# Side-chain replacements in a minibinder against an arsenate reductase family protein

The target is an arsenate reductase family protein from Pareuzebyella sediminis.

Target sequence: MPEIATSEWEIVLFYNPNHPGSQKTLAYAMGEGLPLRDVDIIKNQFTGTQLEELAGRLGLPIDGLVNKEHPHYDKHYANADFDDEGWIKIMRKNPVLIKEPIAIRGHKAIIVNTPSDLSRL

Starting binder: SGKSHRELARRALAVLRRIPDPAPEFGELVTATSAFAGDTVSRPDDEDVAYKLLFLAIVFAHKNGKLDDLRAALRA

Computed backbone of the complex, before any changes:
Amino acid sequence: MPEIATSEWEIVLFYNPNHPGSQKTLAYAMGEGLPLRDVDIIKNQFTGTQLEELAGRLGLPIDGLVNKEHPHYDKHYANADFDDEGWIKIMRKNPVLIKEPIAIRGHKAIIVNTPSDLSRL
Amino acid sequence: SGKSHRELARRALAVLRRIPDPAPEFGELVTATSAFAGDTVSRPDDEDVAYKLLFLAIVFAHKNGKLDDLRAALRA
Repeated sequence: MPEIATSEWEIVLFYNPNHPGSQKTLAYAMGEGLPLRDVDIIKNQFTGTQLEELAGRLGLPIDGLVNKEHPHYDKHYANADFDDEGWIKIMRKNPVLIKEPIAIRGHKAIIVNTPSDLSRL
Repeated sequence: SGKSHRELARRALAVLRRIPDPAPEFGELVTATSAFAGDTVSRPDDEDVAYKLLFLAIVFAHKNGKLDDLRAALRA
């Protein structure tokens, strides 16, 4: 059973409402009339199994979900040598470190770099 | 869609004008959206400005129970 509920009928957007890239992506989707379900990743903590599924769908190792450009990463985790379970623990405790926005439709998942990337779904 | 960024702003504005939110930042949003929607000159930053305004419109519409109204206005 998939840990992240998805369908062919809507885009699920995992976003951080305080991040400009996420803000623009949500506004783009609404302005284009895309069928969207938004999920605030700060308020709605991913489970460890959800993070594993997300990385798998994106074709990434678990630490590939970590935004290593984030100042919090530089400050606290730049020299970290964690296994997968360690990275999951860090991301669950510090959701601002998770790459965002992430969009899923059906079996396709992408990291959104520009809002028009949603058209690939 | 095929709607211009100015048209999206006009549609959002129609909803925002019906929202009785007393916050000063809401008043600023209405003013900025009206100015952007009324400008006839295309500028390189129109997309960035439009999406910033639209995100704020989403925030205030949601706060005031008008998010579905906003969706409908943008879709029409």

All structures and binding effects described here are computed predictions, and none is a laboratory measurement.

## Binder helix 3 and its neighbours

The first variant combines G27A and F55Y. Binder G27, in helix 2, has no lasting contact with the target, while F55, in helix 3, rests against target Q23 and L26. The pair scores far above the start and becomes the incumbent, the design that later variants build on and are compared with. Y55 keeps the ring contacts and adds a hydrogen bond to the backbone of target P17. A27 stays off the interface but may steady its helix, so the credit cannot be divided here.

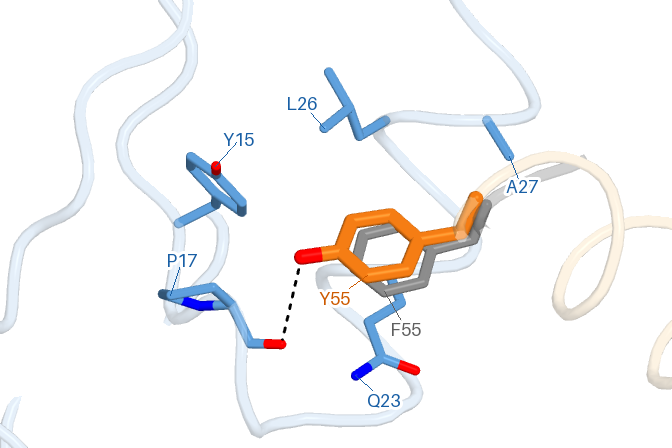
F55Y beside target P17, Q23 and L26, with the old side chain gray, the new one orange and target residues blue. Only one of the repeated predictions is pictured each time, with dashes for its possible hydrogen bonds; the text counts only contacts that most of the models share.

Next come D48E and I58A, both in helix 3. Binder D48 forms a salt bridge with target K24, and I58 lies against target A27 and M30. This variant ranks far lower, and the model cannot place it on the target with confidence, so there are no new contacts to read. Stripping a hydrophobic side chain from the interface is a plausible cause, though the longer acid could also contribute.

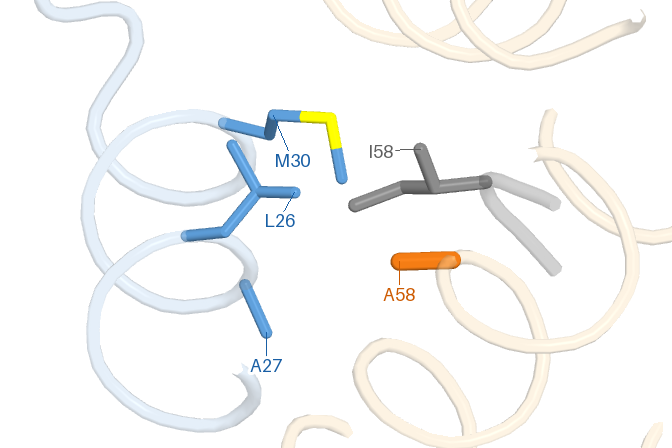
I58A with target L26, A27 and M30.

K3R changes a binder loop residue that makes no regular contact, and the accompanying K52A removes a hydrogen bond to target Q23. The modelled interaction gets much weaker. Neither new residue engages the target, and the binder shifts: D48 loses its bridge to target K24, Y51 moves toward target G31 and E32, and binder E47 ends up near the like charge of E32. K52 may help hold helix 3 in register, although it is not tested alone.

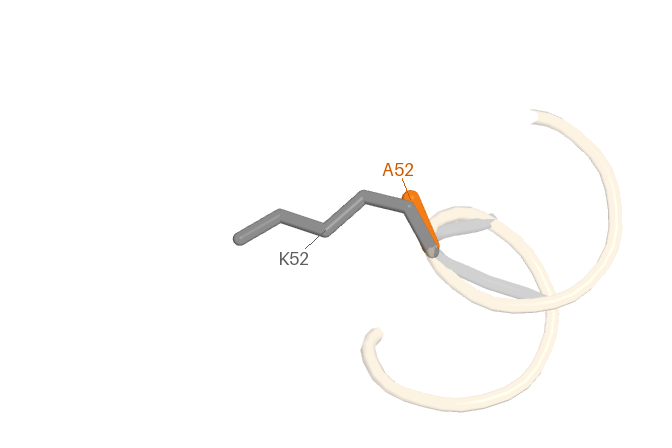
K52A, with the old binder laid onto the new pose and no target residue near enough to draw.

H62R replaces a helix 3 histidine that has no consistent partner on the target. The result is a far better predicted binder and the new incumbent, now carrying G27A, F55Y and H62R. R62 forms a salt bridge with D38, on a target strand, while binder L70 loses touch with target M30. Arginine's reach and dependable positive charge probably explain the gain.

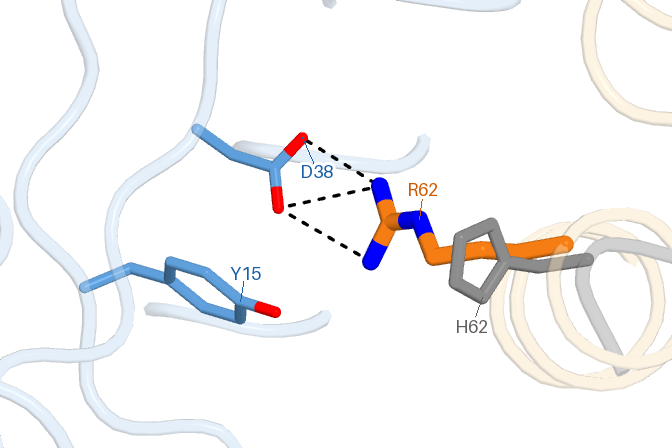
H62R with target Y15 and D38.

The following variant pairs Y55E with R71K. Binder Y55 holds target P17, Q23 and L26, and R71, in helix 4, leans on target M30. The combination is predicted to be very damaging. E55 turns to target K24 for a salt bridge, and K71 keeps M30 while bridging to target D38. These new charge pairs apparently cannot make up for what is lost, most visibly the tyrosine's ring contacts and backbone hydrogen bond.

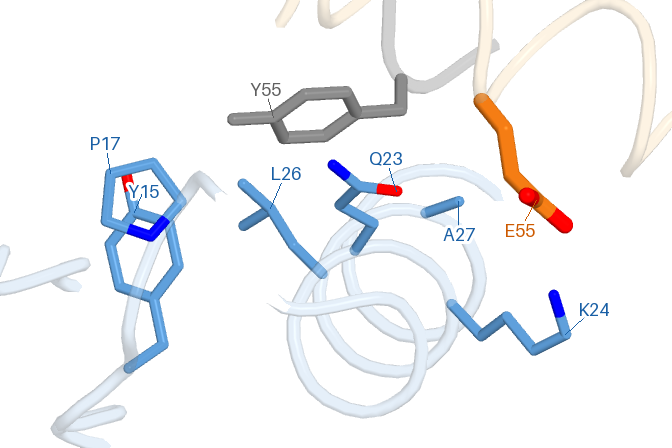
Y55E among target P17, Q23, K24 and L26.

## The binder's N-terminus and target E32

G2R adds a long, positive side chain at a binder loop position with no stable contact. It ranks level with the incumbent and is not kept. R2 only grazes target E32, and binder S1 loses its backbone hydrogen bond to that residue, so a small gain and a small loss may cancel.

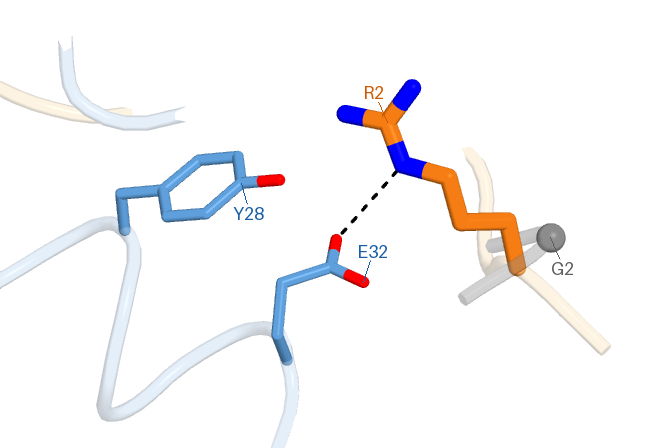
G2R near target Y28 and E32.

S1R and R62L are then tried together. Binder S1 hydrogen-bonds to target E32, and R62 supplies the bridge to target D38. This design scores far below the incumbent. R1 touches E32 without bonding to it, L62 meets target P17, and the binder settles differently, with Y55 losing its hold on target P17 and L26. Leucine cannot pair with an aspartate, which makes the lost bridge a likely contributor.

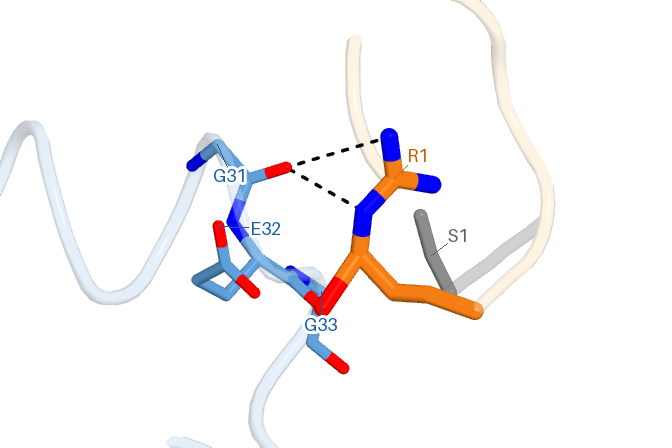
S1R near target G31, E32 and G33, with the old binder laid onto the new pose.

## Around target M30

R71F puts an aromatic ring where the binder's arginine lies along target M30. The variant ranks lower. F71 still contacts M30 and also reaches target G33, so the contacts do not explain the drop. A flexible, charged side chain may simply suit this spot better than a rigid ring.

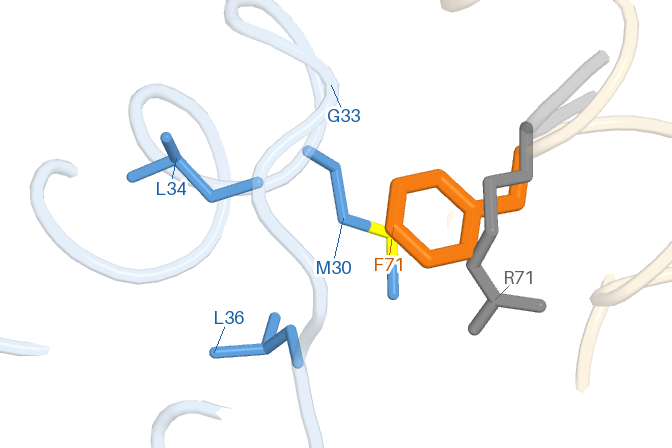
R71F with target M30, G33, L34 and L36.

Another variant makes L54W and R71M, where binder L54 sits against target A27 and R71 against target M30. It is a much poorer predicted binder. M71 keeps M30, but W54 hardly reaches A27, and binder L8, I58 and L74 lose contact with target G31, L26 and M30, respectively. Tryptophan may be too bulky for this close approach and prop the surfaces apart, though the methionine could share the blame.

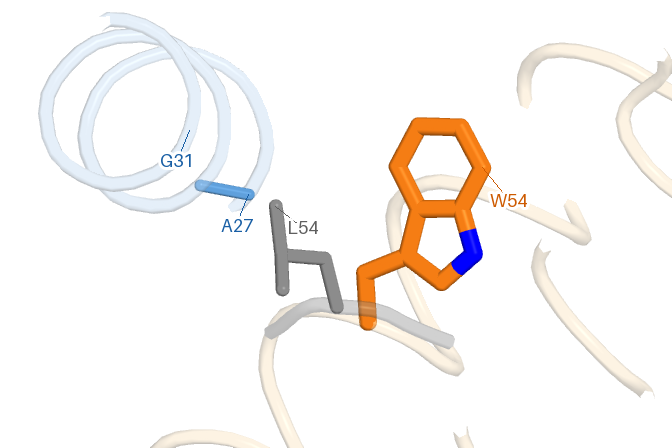
L54W opposite target A27 and G31.

R71A and R75L remove both of these helix 4 arginines at once. R71 contacts target M30, while R75 lies against target G33 and hydrogen-bonds to its backbone. The modelled interaction gets far weaker. A71 and L75 only brush their former partners, and binder L70 regains M30 without rescuing the design. The shorter, nonpolar side chains probably lack the reach, and leucine's side chain cannot donate a hydrogen bond.

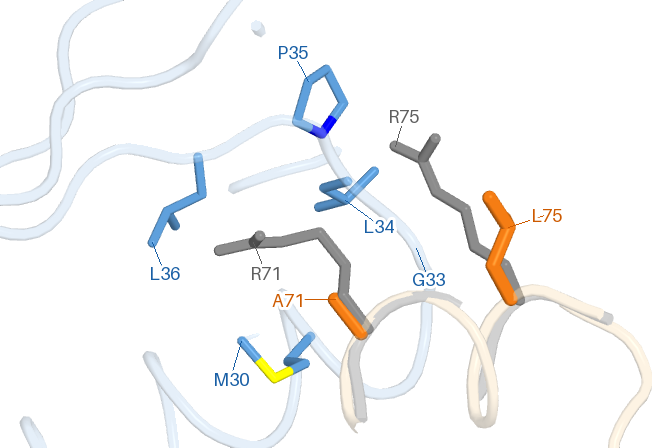
R75L and R71A beside target M30, G33, L34, P35 and L36.

## The N-terminus and the length of helix 3

S1D replaces the binder serine that hydrogen-bonds to target E32. It is predicted to be tolerated, with no gain, and the incumbent stays. D1 gives up those bonds and puts a negative charge near the glutamate. That this costs nothing evident suggests that position 1, at a presumably mobile chain end, carries little of the interface.

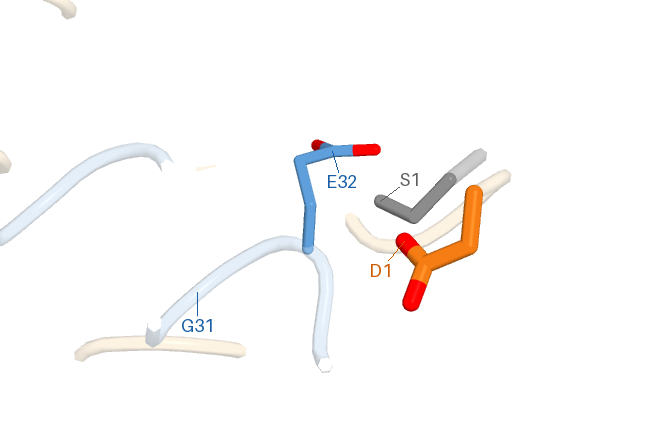
S1D beside target G31 and E32.

A50F enlarges a helix 3 residue that does not engage the target. The variant scores about the same as the incumbent and is not carried forward. F50 finds no partner on the target either, so the extra hydrophobic surface appears to go unused.

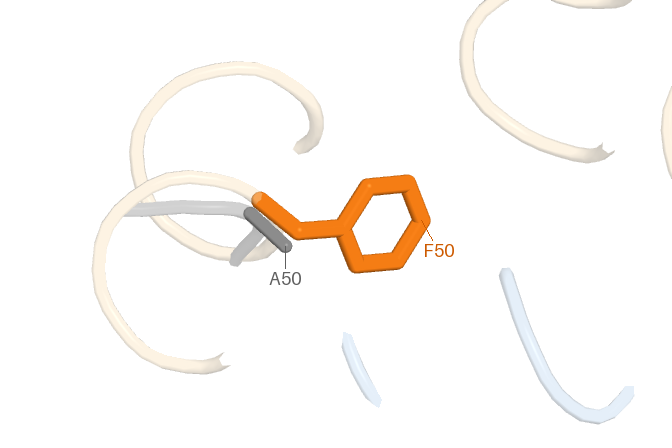
A50F, with no target residue close enough to be shown.

Y55L comes with I58V. Binder Y55 contacts target P17, Q23 and L26, and I58 covers target L26, A27 and M30. The pair ranks far lower. V58 retains the isoleucine's partners, but L55 abandons the tyrosine's for target K24, and binder Y51 again drifts toward target G31 and E32. A similar drift accompanies Y55E, hinting that the ring helps position the helix, although the smaller valine may also matter.

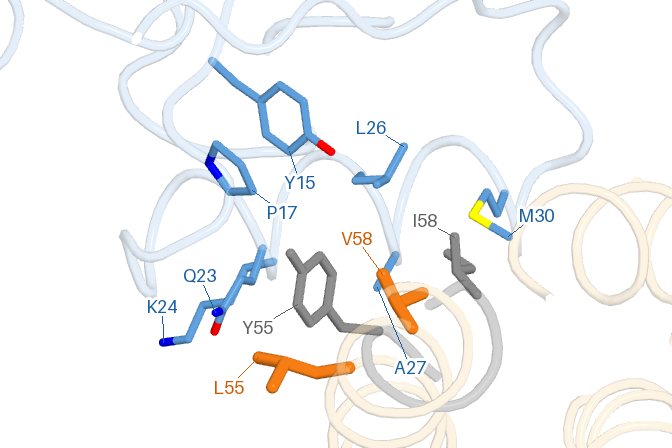
Y55L and I58V with target P17, Q23, K24, L26, A27 and M30.

E47S shortens a binder glutamate that just skims target K24, and R62H returns the arginine bridging target D38 to histidine. Together they are predicted to be severely damaging. Neither new residue holds a target contact, and binder I58 and R71 let go of target L26 and M30, respectively. Since H62R alone brings a large gain, undoing it probably accounts for much of this loss.

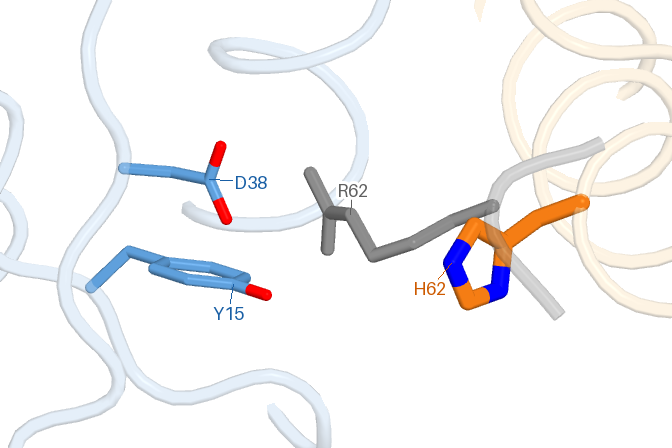
R62H with target Y15 and D38.

## Contacts along the target's helix, from Q23 to E32

T31D alters a binder helix 2 residue with no regular target contact, alongside R71S at the contact with target M30. This variant scores below the incumbent. D31 remains off the interface, and S71 makes only a glancing contact with M30. Serine's short reach is the visible explanation, but an effect of aspartate on the binder's own helix is also possible.

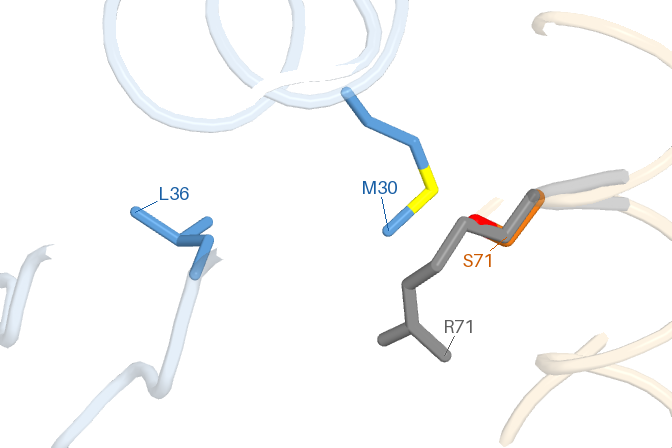
R71S near target M30 and L36.

R71S appears again, now with Y55F, which takes the hydroxyl from the binder tyrosine bonded to the backbone of target P17. The design ranks far lower. F55 keeps target Q23 and L26 but loses the hydrogen bond, and S71 again scarcely meets target M30. The drop is larger than with T31D and R71S, which suggests that the hydroxyl matters, though the comparison does not fully isolate it.

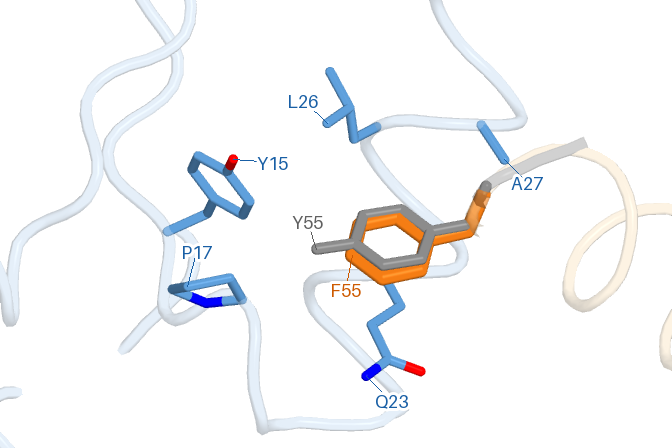
Y55F with target P17, Q23 and L26.

G2R is also revisited, paired with H5L in helix 1. Neither binder G2 nor H5 has a persistent target contact. The combination is predicted to be advantageous and becomes the incumbent. R2 now lies against target E32 and forms a salt bridge with it, while binder S1 loses its backbone hydrogen bond there. L5 does not engage the target. Because G2R alone is neutral, leucine may help orient the N-terminus, or it may bring a benefit of its own.

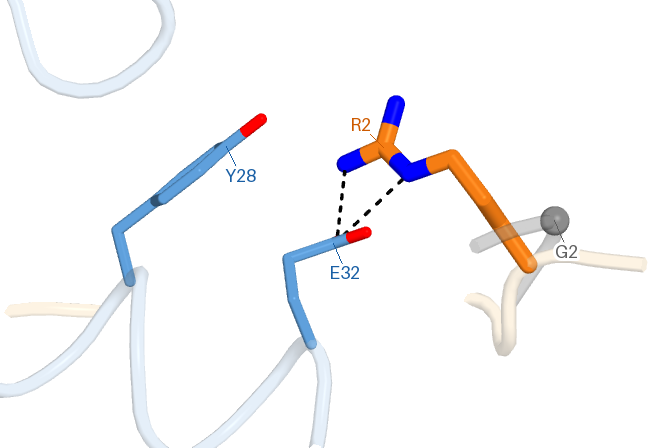
G2R with target Y28 and E32.

## The whole interface

That design is the best overall. It carries G2R, H5L, G27A, F55Y and H62R, ranks far above the start and has a confidently predicted interface.

Final binder: SRKSLRELARRALAVLRRIPDPAPEFAELVTATSAFAGDTVSRPDDEDVAYKLLYLAIVFARKNGKLDDLRAALRA

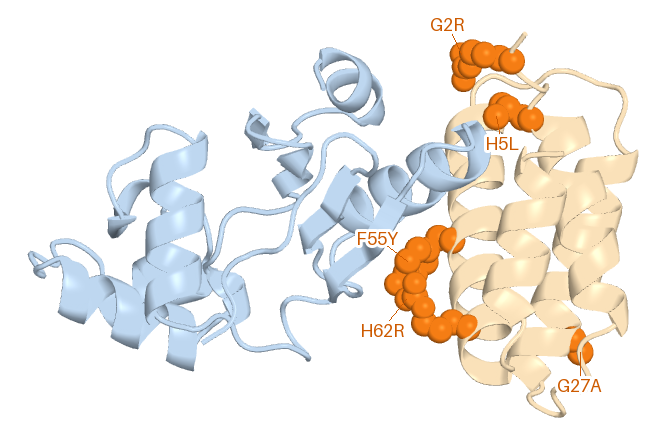
The final complex, with the target pale blue, the binder pale orange and the side chains that differ from the start as orange spheres.

The predictions favor a close hydrophobic fit along the target's helix. Binder Y51, L54 and I58 surround target A27, L8 meets target G31, and I58, L67 and L74 cover target M30. Medium-sized aliphatic residues seem to suit positions 54 and 58, although the alternatives are only tried in pairs. Position 55 does best with tyrosine, which offers a ring to target Q23 and L26 and a hydroxyl to the backbone of target P17.

Around that core, the model favors polar side chains long enough to reach their partners. The clearest case is binder R62, which bridges target D38 and, in the final design, hydrogen-bonds to target Y15. Binder E47 and D48 pair with target K24, R75 bonds to the backbone of target G33, and R2 bridges target E32 when L5 is present. Binder K52 and R71 also look worth keeping, since every variant replacing either ranks lower, even though neither shows a steady contact in the final model.

The predictions argue against extra bulk opposite target A27, against trimming the hydrophobic core, and against trading the tyrosine's contacts for a salt bridge. The replacements tried alone at binder positions 1 and 50 make little predicted difference.